Scientist: This site on a bacterial acylphosphatase lies where a helix meets a sheet, with tryptophans and small aliphatic side chains among charges of both signs. How does a nanobody cover the greasy part while satisfying its polar neighbours?

The target sequence is: MTTWRWVVEGRVQGVGFRYFTTHAARSLGLRGWVRNRADGTVEIEVTGDASAVARLRLRVEMGPPGAHVSRIEEEALNRQPLDPLTGQPVGEGFGTIR

The starting nanobody is: QVQLQESGGGLVQAGGSLRLSCTVSGRTFSDFALGWFRQAAGKGREFVAAMSWSSGFAYHTDSVKGRFTISKDSAKNTMYLQMNSLKPEDTAVYYCAHARSLVFLVAGRNIDNWGQGTQVTVSS

Co-folded model of the target and the binder:
């Protein structure tokens, strides 16, 4: 089990990125969340099997049609994914948050 | 094509220290990761530590946390593994590895180049 925070830079908002990420993460059995940030980036916290997380990373690098990913900042976390507004652990599954 | 050259292996007594080096040359991405794997006799390669090149963010496997430290010198295109408090179970061939992301090194997937390896032997 590994937990990661990614900040995705590029043309990544308004192109279906959050839906794309949520769908891919669910199909891989991953827990966590994705959101748009005010600075135009997409932020992800994800936890799961290391191989499944790496597969999600590949899909995030590619992005949905219409997206252009220029850079992904990455950080390993020593905690489970937390809701950025409440600071509380997120529930089961993977979802989009505000 | 990325090329990786390791150095710094050798024989050391338990409790001792070594520093491994991995020099990167050739074509690289603007954002990539380098890491260390090791392979003990009769075993598969296992992840030891890695870092994102641009940010310097480092990740260490649990068995080496507090003993091994990964670092870099960007001017020399060199990554280091400082190994302290060495134990006989650290005996292995140590390999430098290159990937597009730290996540790939941690997962042991999508590694796009390897070094030749350097032997570390820790005597009791």
């Amino acid at each position: 089990m590994t937990t990661w925070r990614w900040v995705v830079e590029g043309r990544v908002q308004g192109v279906g990125f959050r839906y794309f990420t949520t769908h891919a993460a669910r199909s891989l059995g991953l827990r966590g969340w994705v959101r748009n940030r005010a600075d135009g980036t997409v932020e992800i916290e994800v936890t799961g099997d290391a191989s499944a997380v790496a597969r999600l990373r590949l899909r995030v690098e590619m992005g949905p049609p219409g997206a252009h990913v220029s850079r992904i900042e990455e950080e390993a976390l020593n905690r489970q994914p937390l809701d950025p507004l409440t600071g509380q652990p997120v529930g089961e599954g993977f979802g989009t948050i505000r | 094509q990325v090329q990786l050259q390791e150095s710094g292996g050798g024989l050391v007594q338990a409790g001792g220290s070594l520093r491994l080096s991995c020099t990167v040359s050739g074509r690289t991405f603007s954002d990539f990761a380098l890491g260390w794997f090791r392979q003990a006799a009769g075993k598969g390669r296992e992840f030891v530590a890695a870092m994102s090149w641009s940010s310097g963010f480092a990740y260490h496997t649990d068995s080496v946390k507090g003993r091994f430290t990964i670092s870099k010198d960007s001017a020399k295109n060199t990554m280091y593994l400082q190994m302290n408090s060495l134990k006989p179970e650290d005996t292995a061939v140590y390999y430098c590895a290159h990937a597009r992301s730290l996540v790939f090194l941690v997962a042991g997937r999508n590694i796009d180049n390897w070094g030749q390896g350097t032997q570390v032997t820790v005597s009791s």

Colleague: The structures here are models, so every effect on binding is a prediction too. Numbering runs sequentially along each chain, with no antibody scheme.

The binder starts out relying on CDR3. Its V103 sits against the target's W4, W6, V53 and A54, and its F104 lies along the helix at A54, R57, L58 and E61. Binder S101 hydrogen-bonds to R57 and E74, the L102 backbone bonds to E74, and R100 forms a salt bridge with E61. Each step is compared with the template, the best design so far, and all swaps are in the binder.

Scientist: What happens with V to L at position 103 and F to N at position 104?

Colleague: That is a far poorer predicted binder. Neither new residue keeps a steady contact, the pose shifts, and the links to the target's E61, R57 and E74 suffer. Asparagine probably cannot replace a ring's broad surface, though either swap could be responsible.

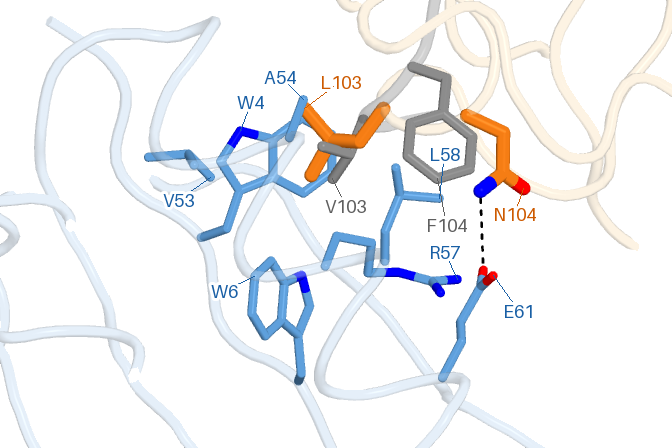
V to L at position 103 and F to N at position 104 near the target's W4, W6 and R57, with old side chains gray, new ones orange and target residues blue. Dashes in these pictures mark polar contacts in a single prediction; the discussion ignores those that don't recur across predictions.

Scientist: And S to R at position 101 with F to Y at position 104?

Colleague: Predicted binding is much weaker. No reliable pose emerges, so there are no new contacts to read. Arginine may be awkward where serine bonded to the target's positive R57.

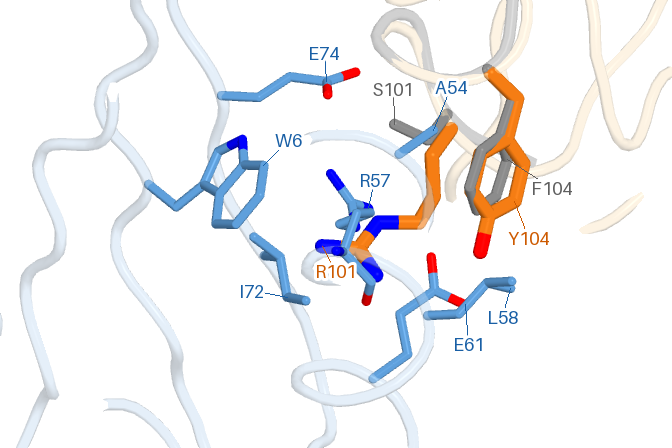
S to R at position 101 and F to Y at position 104, overlaid on the template's pose near target R57, E61 and E74.

Scientist: Take F to T at position 57, S to R at position 101 and R to K at position 109.

Colleague: The modelled interface deteriorates. Binder R101 reaches E61 for a salt bridge, but lies against the like-charged R57 and gives up serine's hydrogen bonds. V103 loses W6 and V53. In CDR2, threonine only grazes the strand where phenylalanine covered A76, while K109 touches S51 without the old hydrogen bond.

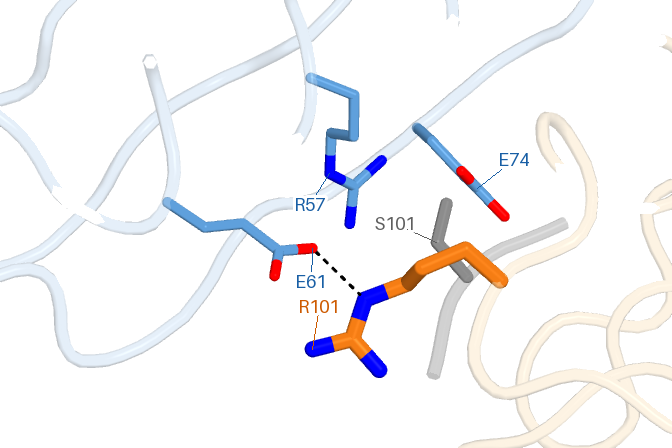
S to R at position 101, with target R57, E61 and E74.

Scientist: How about Y to Q at position 59 and S to K at position 101?

Colleague: It is predicted to bind much more weakly, and its placement is uncertain. Binder Y59 only brushed T2 and A76, so I suspect the loss of serine's bonds to R57 and E74, without being able to separate the swaps.

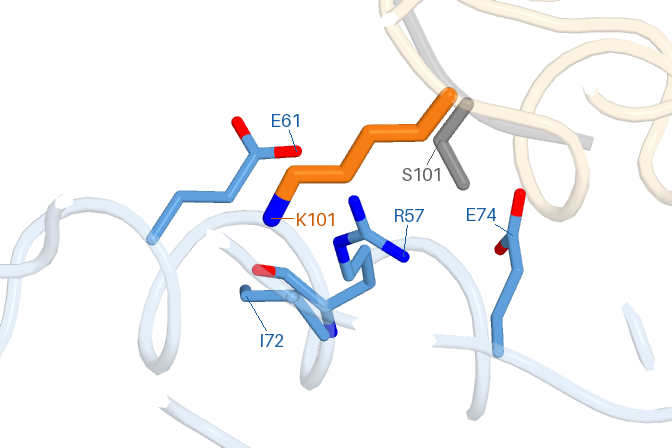
S to K at position 101, superimposed on the template's pose beside target R57, E61 and E74.

Scientist: Suppose we combine F to L at position 57, F to Y at position 104 and R to H at position 109.

Colleague: The modelled interaction gets weaker. Tyrosine adds hydrogen bonds to the target's E61 and L58 backbone, leucine rests on E75 and A76, and histidine keeps the bond to S51. However, binder R100 loses its salt bridge and S101 its hydrogen bonds, which may outweigh the gains.

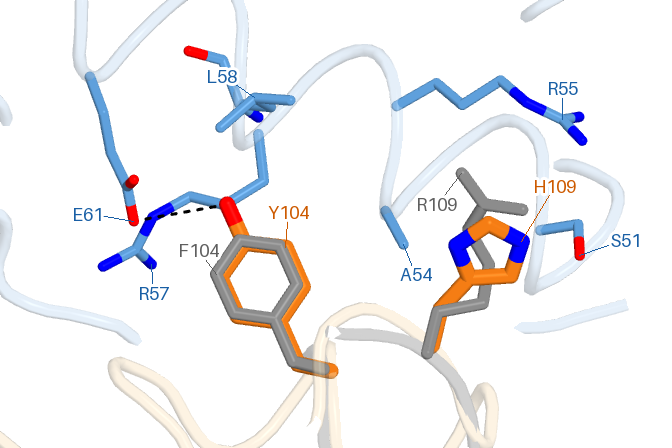
F to Y at position 104 and R to H at position 109, with target S51, L58 and E61.

Scientist: What about S to G at position 52, S to R at position 101 and R to S at position 109?

Colleague: This is a much poorer predicted binder. R101 again pairs with the target's E61 beside R57, and binder R100 loses that partner, so one salt bridge seems merely to replace another. Glycine drops a faint contact with E74, S109 leaves S51, and V103 comes away from W6.

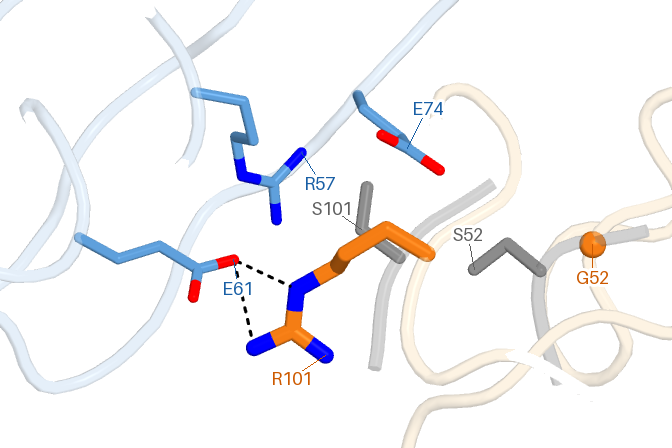
S to R at position 101 and S to G at position 52, with target R57, E61 and E74.

Scientist: And S to R at position 54 together with F to Y at position 104?

Colleague: The modelled interface improves, and this becomes the template. The tyrosine ring stays on A54, R57 and E61 while the residue gains hydrogen bonds to E61 and the L58 backbone, this time with the neighbouring bonds intact. A ring with a polar tip plausibly suits this partly charged helix. In CDR2, R54 lies against the target's R71, adding contact despite the like charge, so its contribution is unclear.

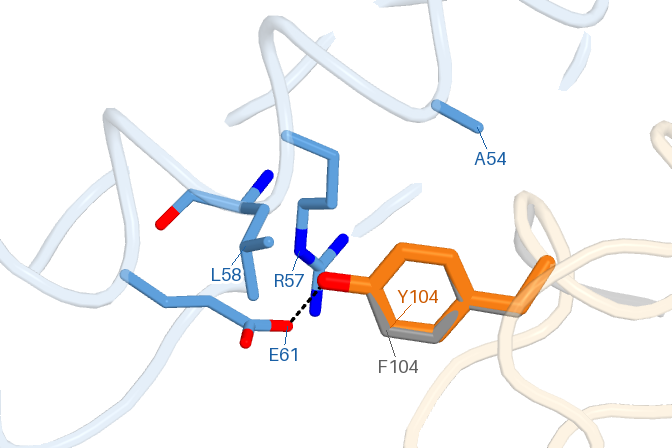
F to Y at position 104, with target A54, R57, L58 and E61.

Scientist: From there, what do V to S at position 103 and Y to F at position 104 do?

Colleague: They weaken the modelled interaction. Serine keeps W4 and makes a backbone bond to E74, but abandons W6, V53 and A54. Phenylalanine lacks tyrosine's hydrogen bonds. Both nonpolar coverage and polar pairing are reduced, and either could matter.

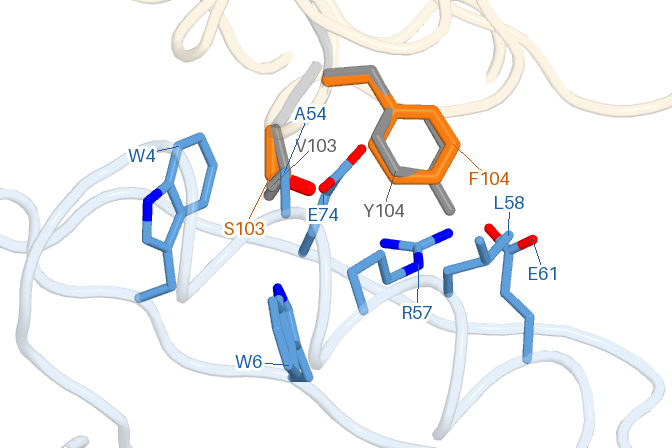
V to S at position 103 and Y to F at position 104, with target W4, W6, L58 and E61.

Scientist: Consider V to L at position 103 with V to F at position 106.

Colleague: Predicted binding falls sharply. Leucine keeps all of valine's partners and adds R57, while F106 trades W4 for T2 and A50. Those contacts hardly explain so large a drop, though the extra bulk may fit badly around the target's tryptophans.

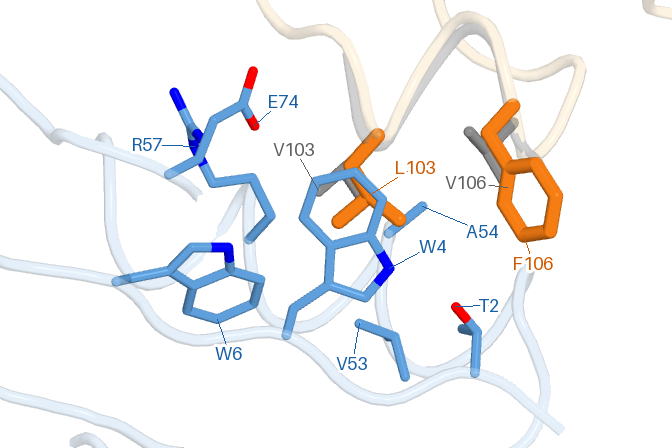
V to L at position 103 and V to F at position 106, with target T2, W4, W6 and V53.

Scientist: What of Y to F at position 59 and R to H at position 100?

Colleague: The modelled interface deteriorates greatly. Either ring at binder position 59 rests on A76, so the visible loss is at position 100, where the shorter, mostly neutral histidine makes no lasting contact in place of the E61 salt bridge. The missing tyrosine hydroxyl could also count.

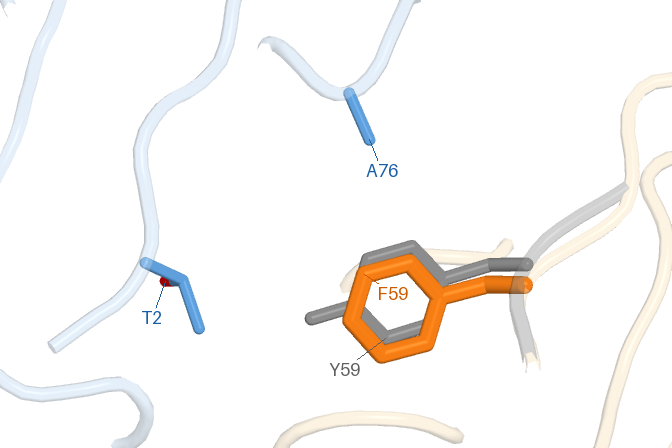
Y to F at position 59, with target T2 and A76.

Scientist: Now take F to Y at position 32, R to S at position 54 and Y to F at position 104.

Colleague: The result is a poorer predicted binder. Position 32, in CDR1, has no steady hold on the target either way. S54 hydrogen-bonds to R71 and removes the charge conflict, while F104 gives up the bonds to E61 and L58. That fits a useful hydroxyl at position 104, without isolating it.

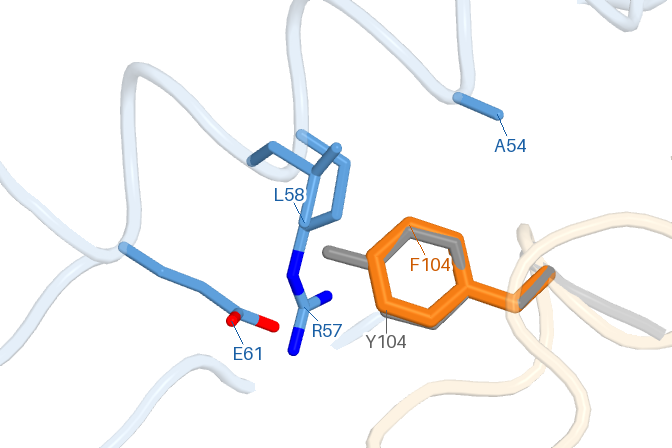
Y to F at position 104, with target A54, R57, L58 and E61.

Scientist: And S to G at position 101 plus Y to S at position 104?

Colleague: The modelled interaction gets far weaker, and the nanobody sits differently. Glycine has no side chain to bond with R57 and E74, and only skims E61. S104 loses hold of the helix, suggesting that a hydroxyl needs the ring's reach and surface.

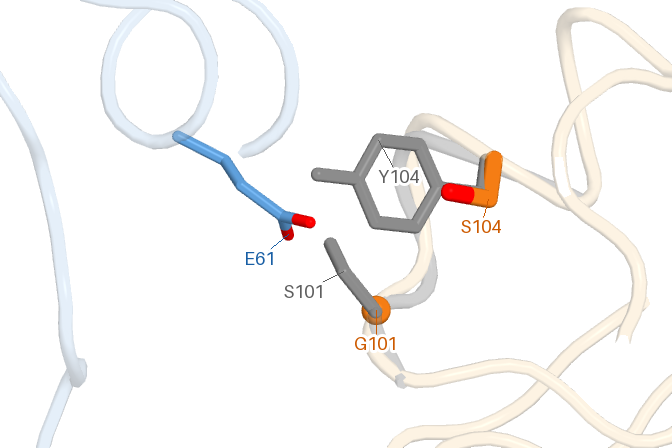
Y to S at position 104 and S to G at position 101 near target E61, with the old binder overlaid on the new pose.

Scientist: How do R to E at position 109 and N to E at position 110 fare?

Colleague: This design is predicted to bind more tightly, so both swaps enter the template. Glutamate keeps arginine's hydrogen bond to S51 without putting a positive charge beside the target's R55, which probably helps. E110 settles against L58, where asparagine had no steady contact in the outgoing template, and binder Y104 also packs against L58.

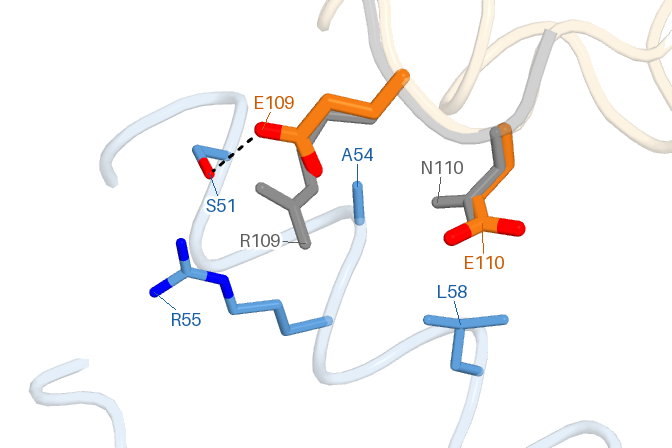
R to E at position 109 and N to E at position 110, with target S51, R55 and L58.

Scientist: What about F to M at position 57, L to V at position 102 and E to R at position 110?

Colleague: The modelled interaction gets stronger, and all three are carried forward. Methionine lies on E74 and E75 rather than E75 and A76. V102 retains W4 and the backbone bond to E74, and now packs against E74 too. Binder Y59 gains W4 and V103 gains R57, perhaps reflecting a snugger fit, although Y104 loses its packing on L58.

R110 touches L58 as glutamate did, hinting that length matters more than charge there. R100 loses its E61 salt bridge, so that link appears dispensable in this setting.

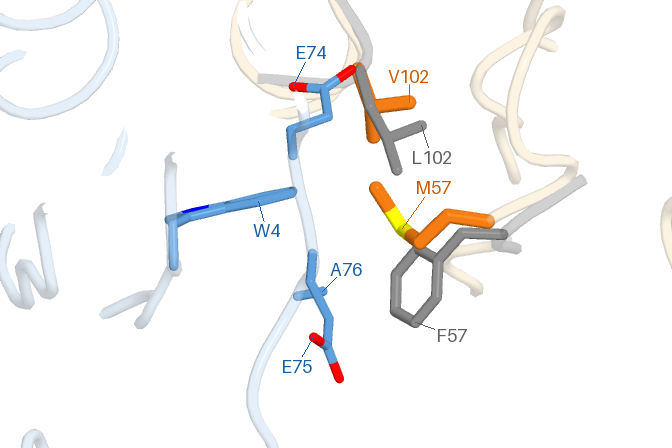
F to M at position 57 and L to V at position 102, with target W4, E74, E75 and A76.

Scientist: Then S to K at position 52, Y to F at position 59 and S to Y at position 101?

Colleague: That makes a far poorer predicted binder, in a different pose. K52 forms a salt bridge with E74 but approaches the positive R57, and F59 moves from A76 to E74 while keeping W4. Y101 lands on A54 and L58, perhaps too large for serine's place between R57 and E74.

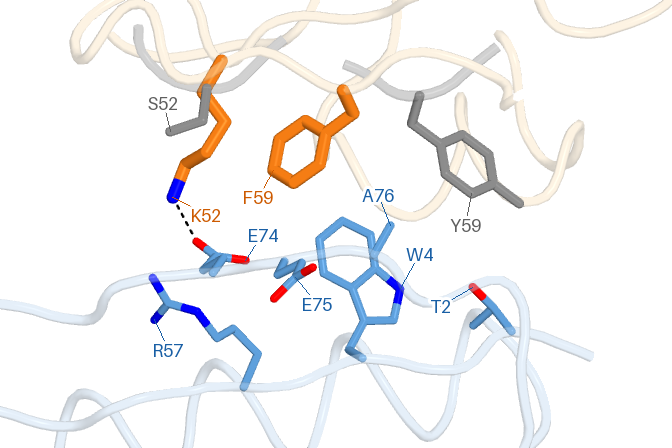
Y to F at position 59 and S to K at position 52, with target W4, R57, E74 and A76.

Scientist: What comes of Y to I at position 59 and S to D at position 101?

Colleague: Binding is predicted to be much weaker, with no trustworthy arrangement of the complex. Aspartate might suit the target's R57 but repel E74, whereas neutral serine bonds to both. Isoleucine also removes the ring that covered W4 and A76.

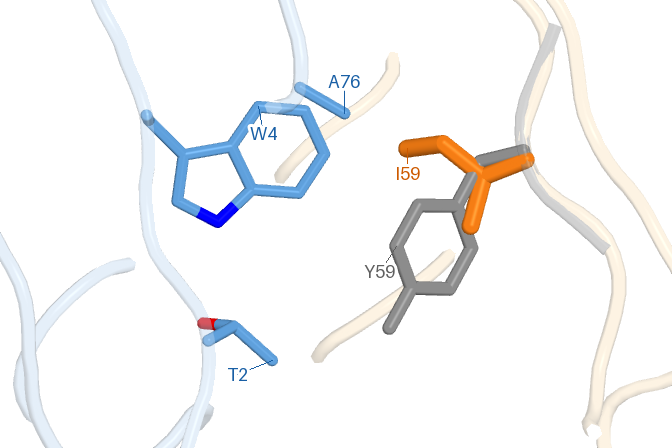
Y to I at position 59, placed on the template's pose beside target T2, W4 and A76.

Scientist: And Y to F at position 59 alongside V to F at position 103?

Colleague: The modelled interface deteriorates severely. F103 still meets both tryptophans but trades V53 for E74, and F59 leaves A76 for T2 and A50, keeping W4. The pose shifts, and binder D31 and R54 lose the target's R71. A large ring at position 103 may push the nanobody out of register.

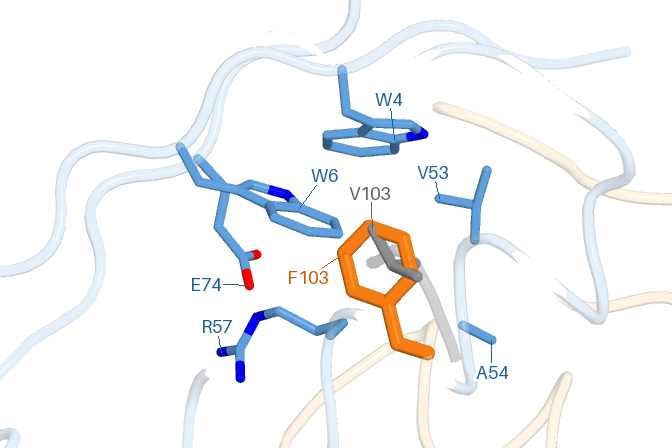
V to F at position 103, with target W4, W6, V53 and E74.

Scientist: Suppose S to Q at position 101 comes with Y to K at position 104.

Colleague: It is predicted to bind far more weakly, and no dependable pose is found. Glutamine can hydrogen-bond but may be too long for serine's place. Lysine could in principle pair with the target's E61, yet it lacks the ring and brings positive charge toward R57.

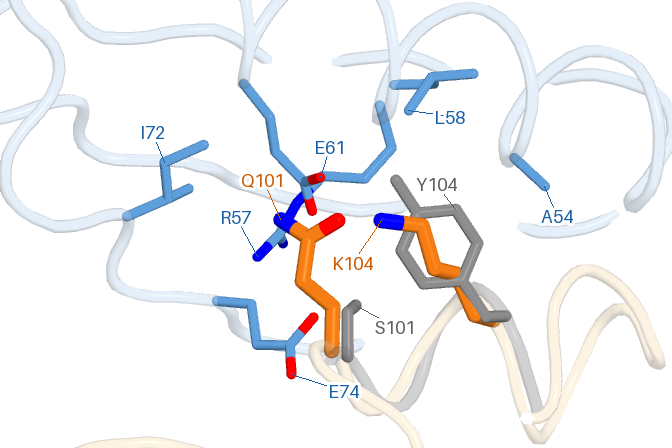
Y to K at position 104 and S to Q at position 101, overlaid on the template's pose near target R57, E61 and E74.

Scientist: What about R to K at position 100, S to R at position 101 and Y to H at position 104?

Colleague: The modelled interaction gets much weaker, again without a credible pose. Binder R100 was only brushing R57 and E61, so the likelier causes are losing serine's bonds and replacing tyrosine with a shorter ring.

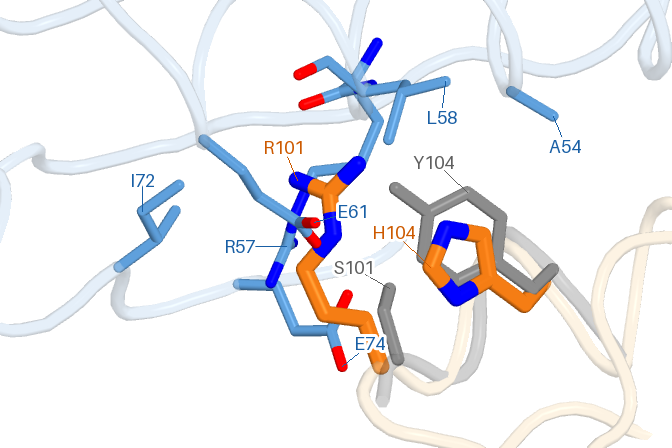
Y to H at position 104 and S to R at position 101, superimposed on the template's pose near target R57, E61 and E74.

Scientist: Which design comes out best overall?

Colleague: The one carrying R54, M57, V102, Y104, E109 and R110. It is a far better predicted binder than the start, and its modelled interface is confident.

Its sequence is: QVQLQESGGGLVQAGGSLRLSCTVSGRTFSDFALGWFRQAAGKGREFVAAMSWRSGMAYHTDSVKGRFTISKDSAKNTMYLQMNSLKPEDTAVYYCAHARSVVYLVAGERIDNWGQGTQVTVSS

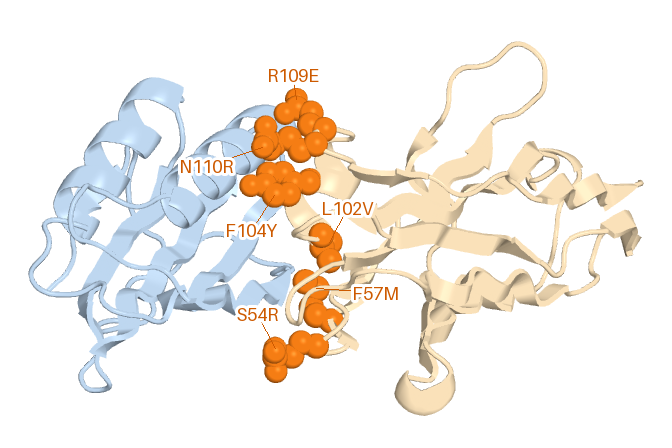
The whole final complex, with the target pale blue, the binder pale orange and side chains that differ from the start as orange spheres.

Scientist: So what does this target want from a binder?

Colleague: The predictions favor a compact CDR3 core, though swaps always come in groups and individual credit is an inference. Binder position 101 suits a small, neutral serine bridging the target's R57 and E74. Position 102 supplies a backbone bond to E74 and an aliphatic side chain against W4. Position 103 suits valine on the patch of W4, W6, V53 and A54. Position 104 suits a ring along the helix, preferably tyrosine bonding to E61 and the L58 backbone.

Around that core, they favor binder Y59 and V106 on W4, M57 along the E74 strand, and D31 and R54 at R71. Position 109 suits a hydrogen-bond partner for S51 that does not repel R55, and position 110 a long side chain against L58.

They disfavor replacing serine at position 101, enlarging or shrinking valine at position 103, putting a small or charged residue at position 104, and gaining a salt bridge at the expense of the core's hydrogen bonds.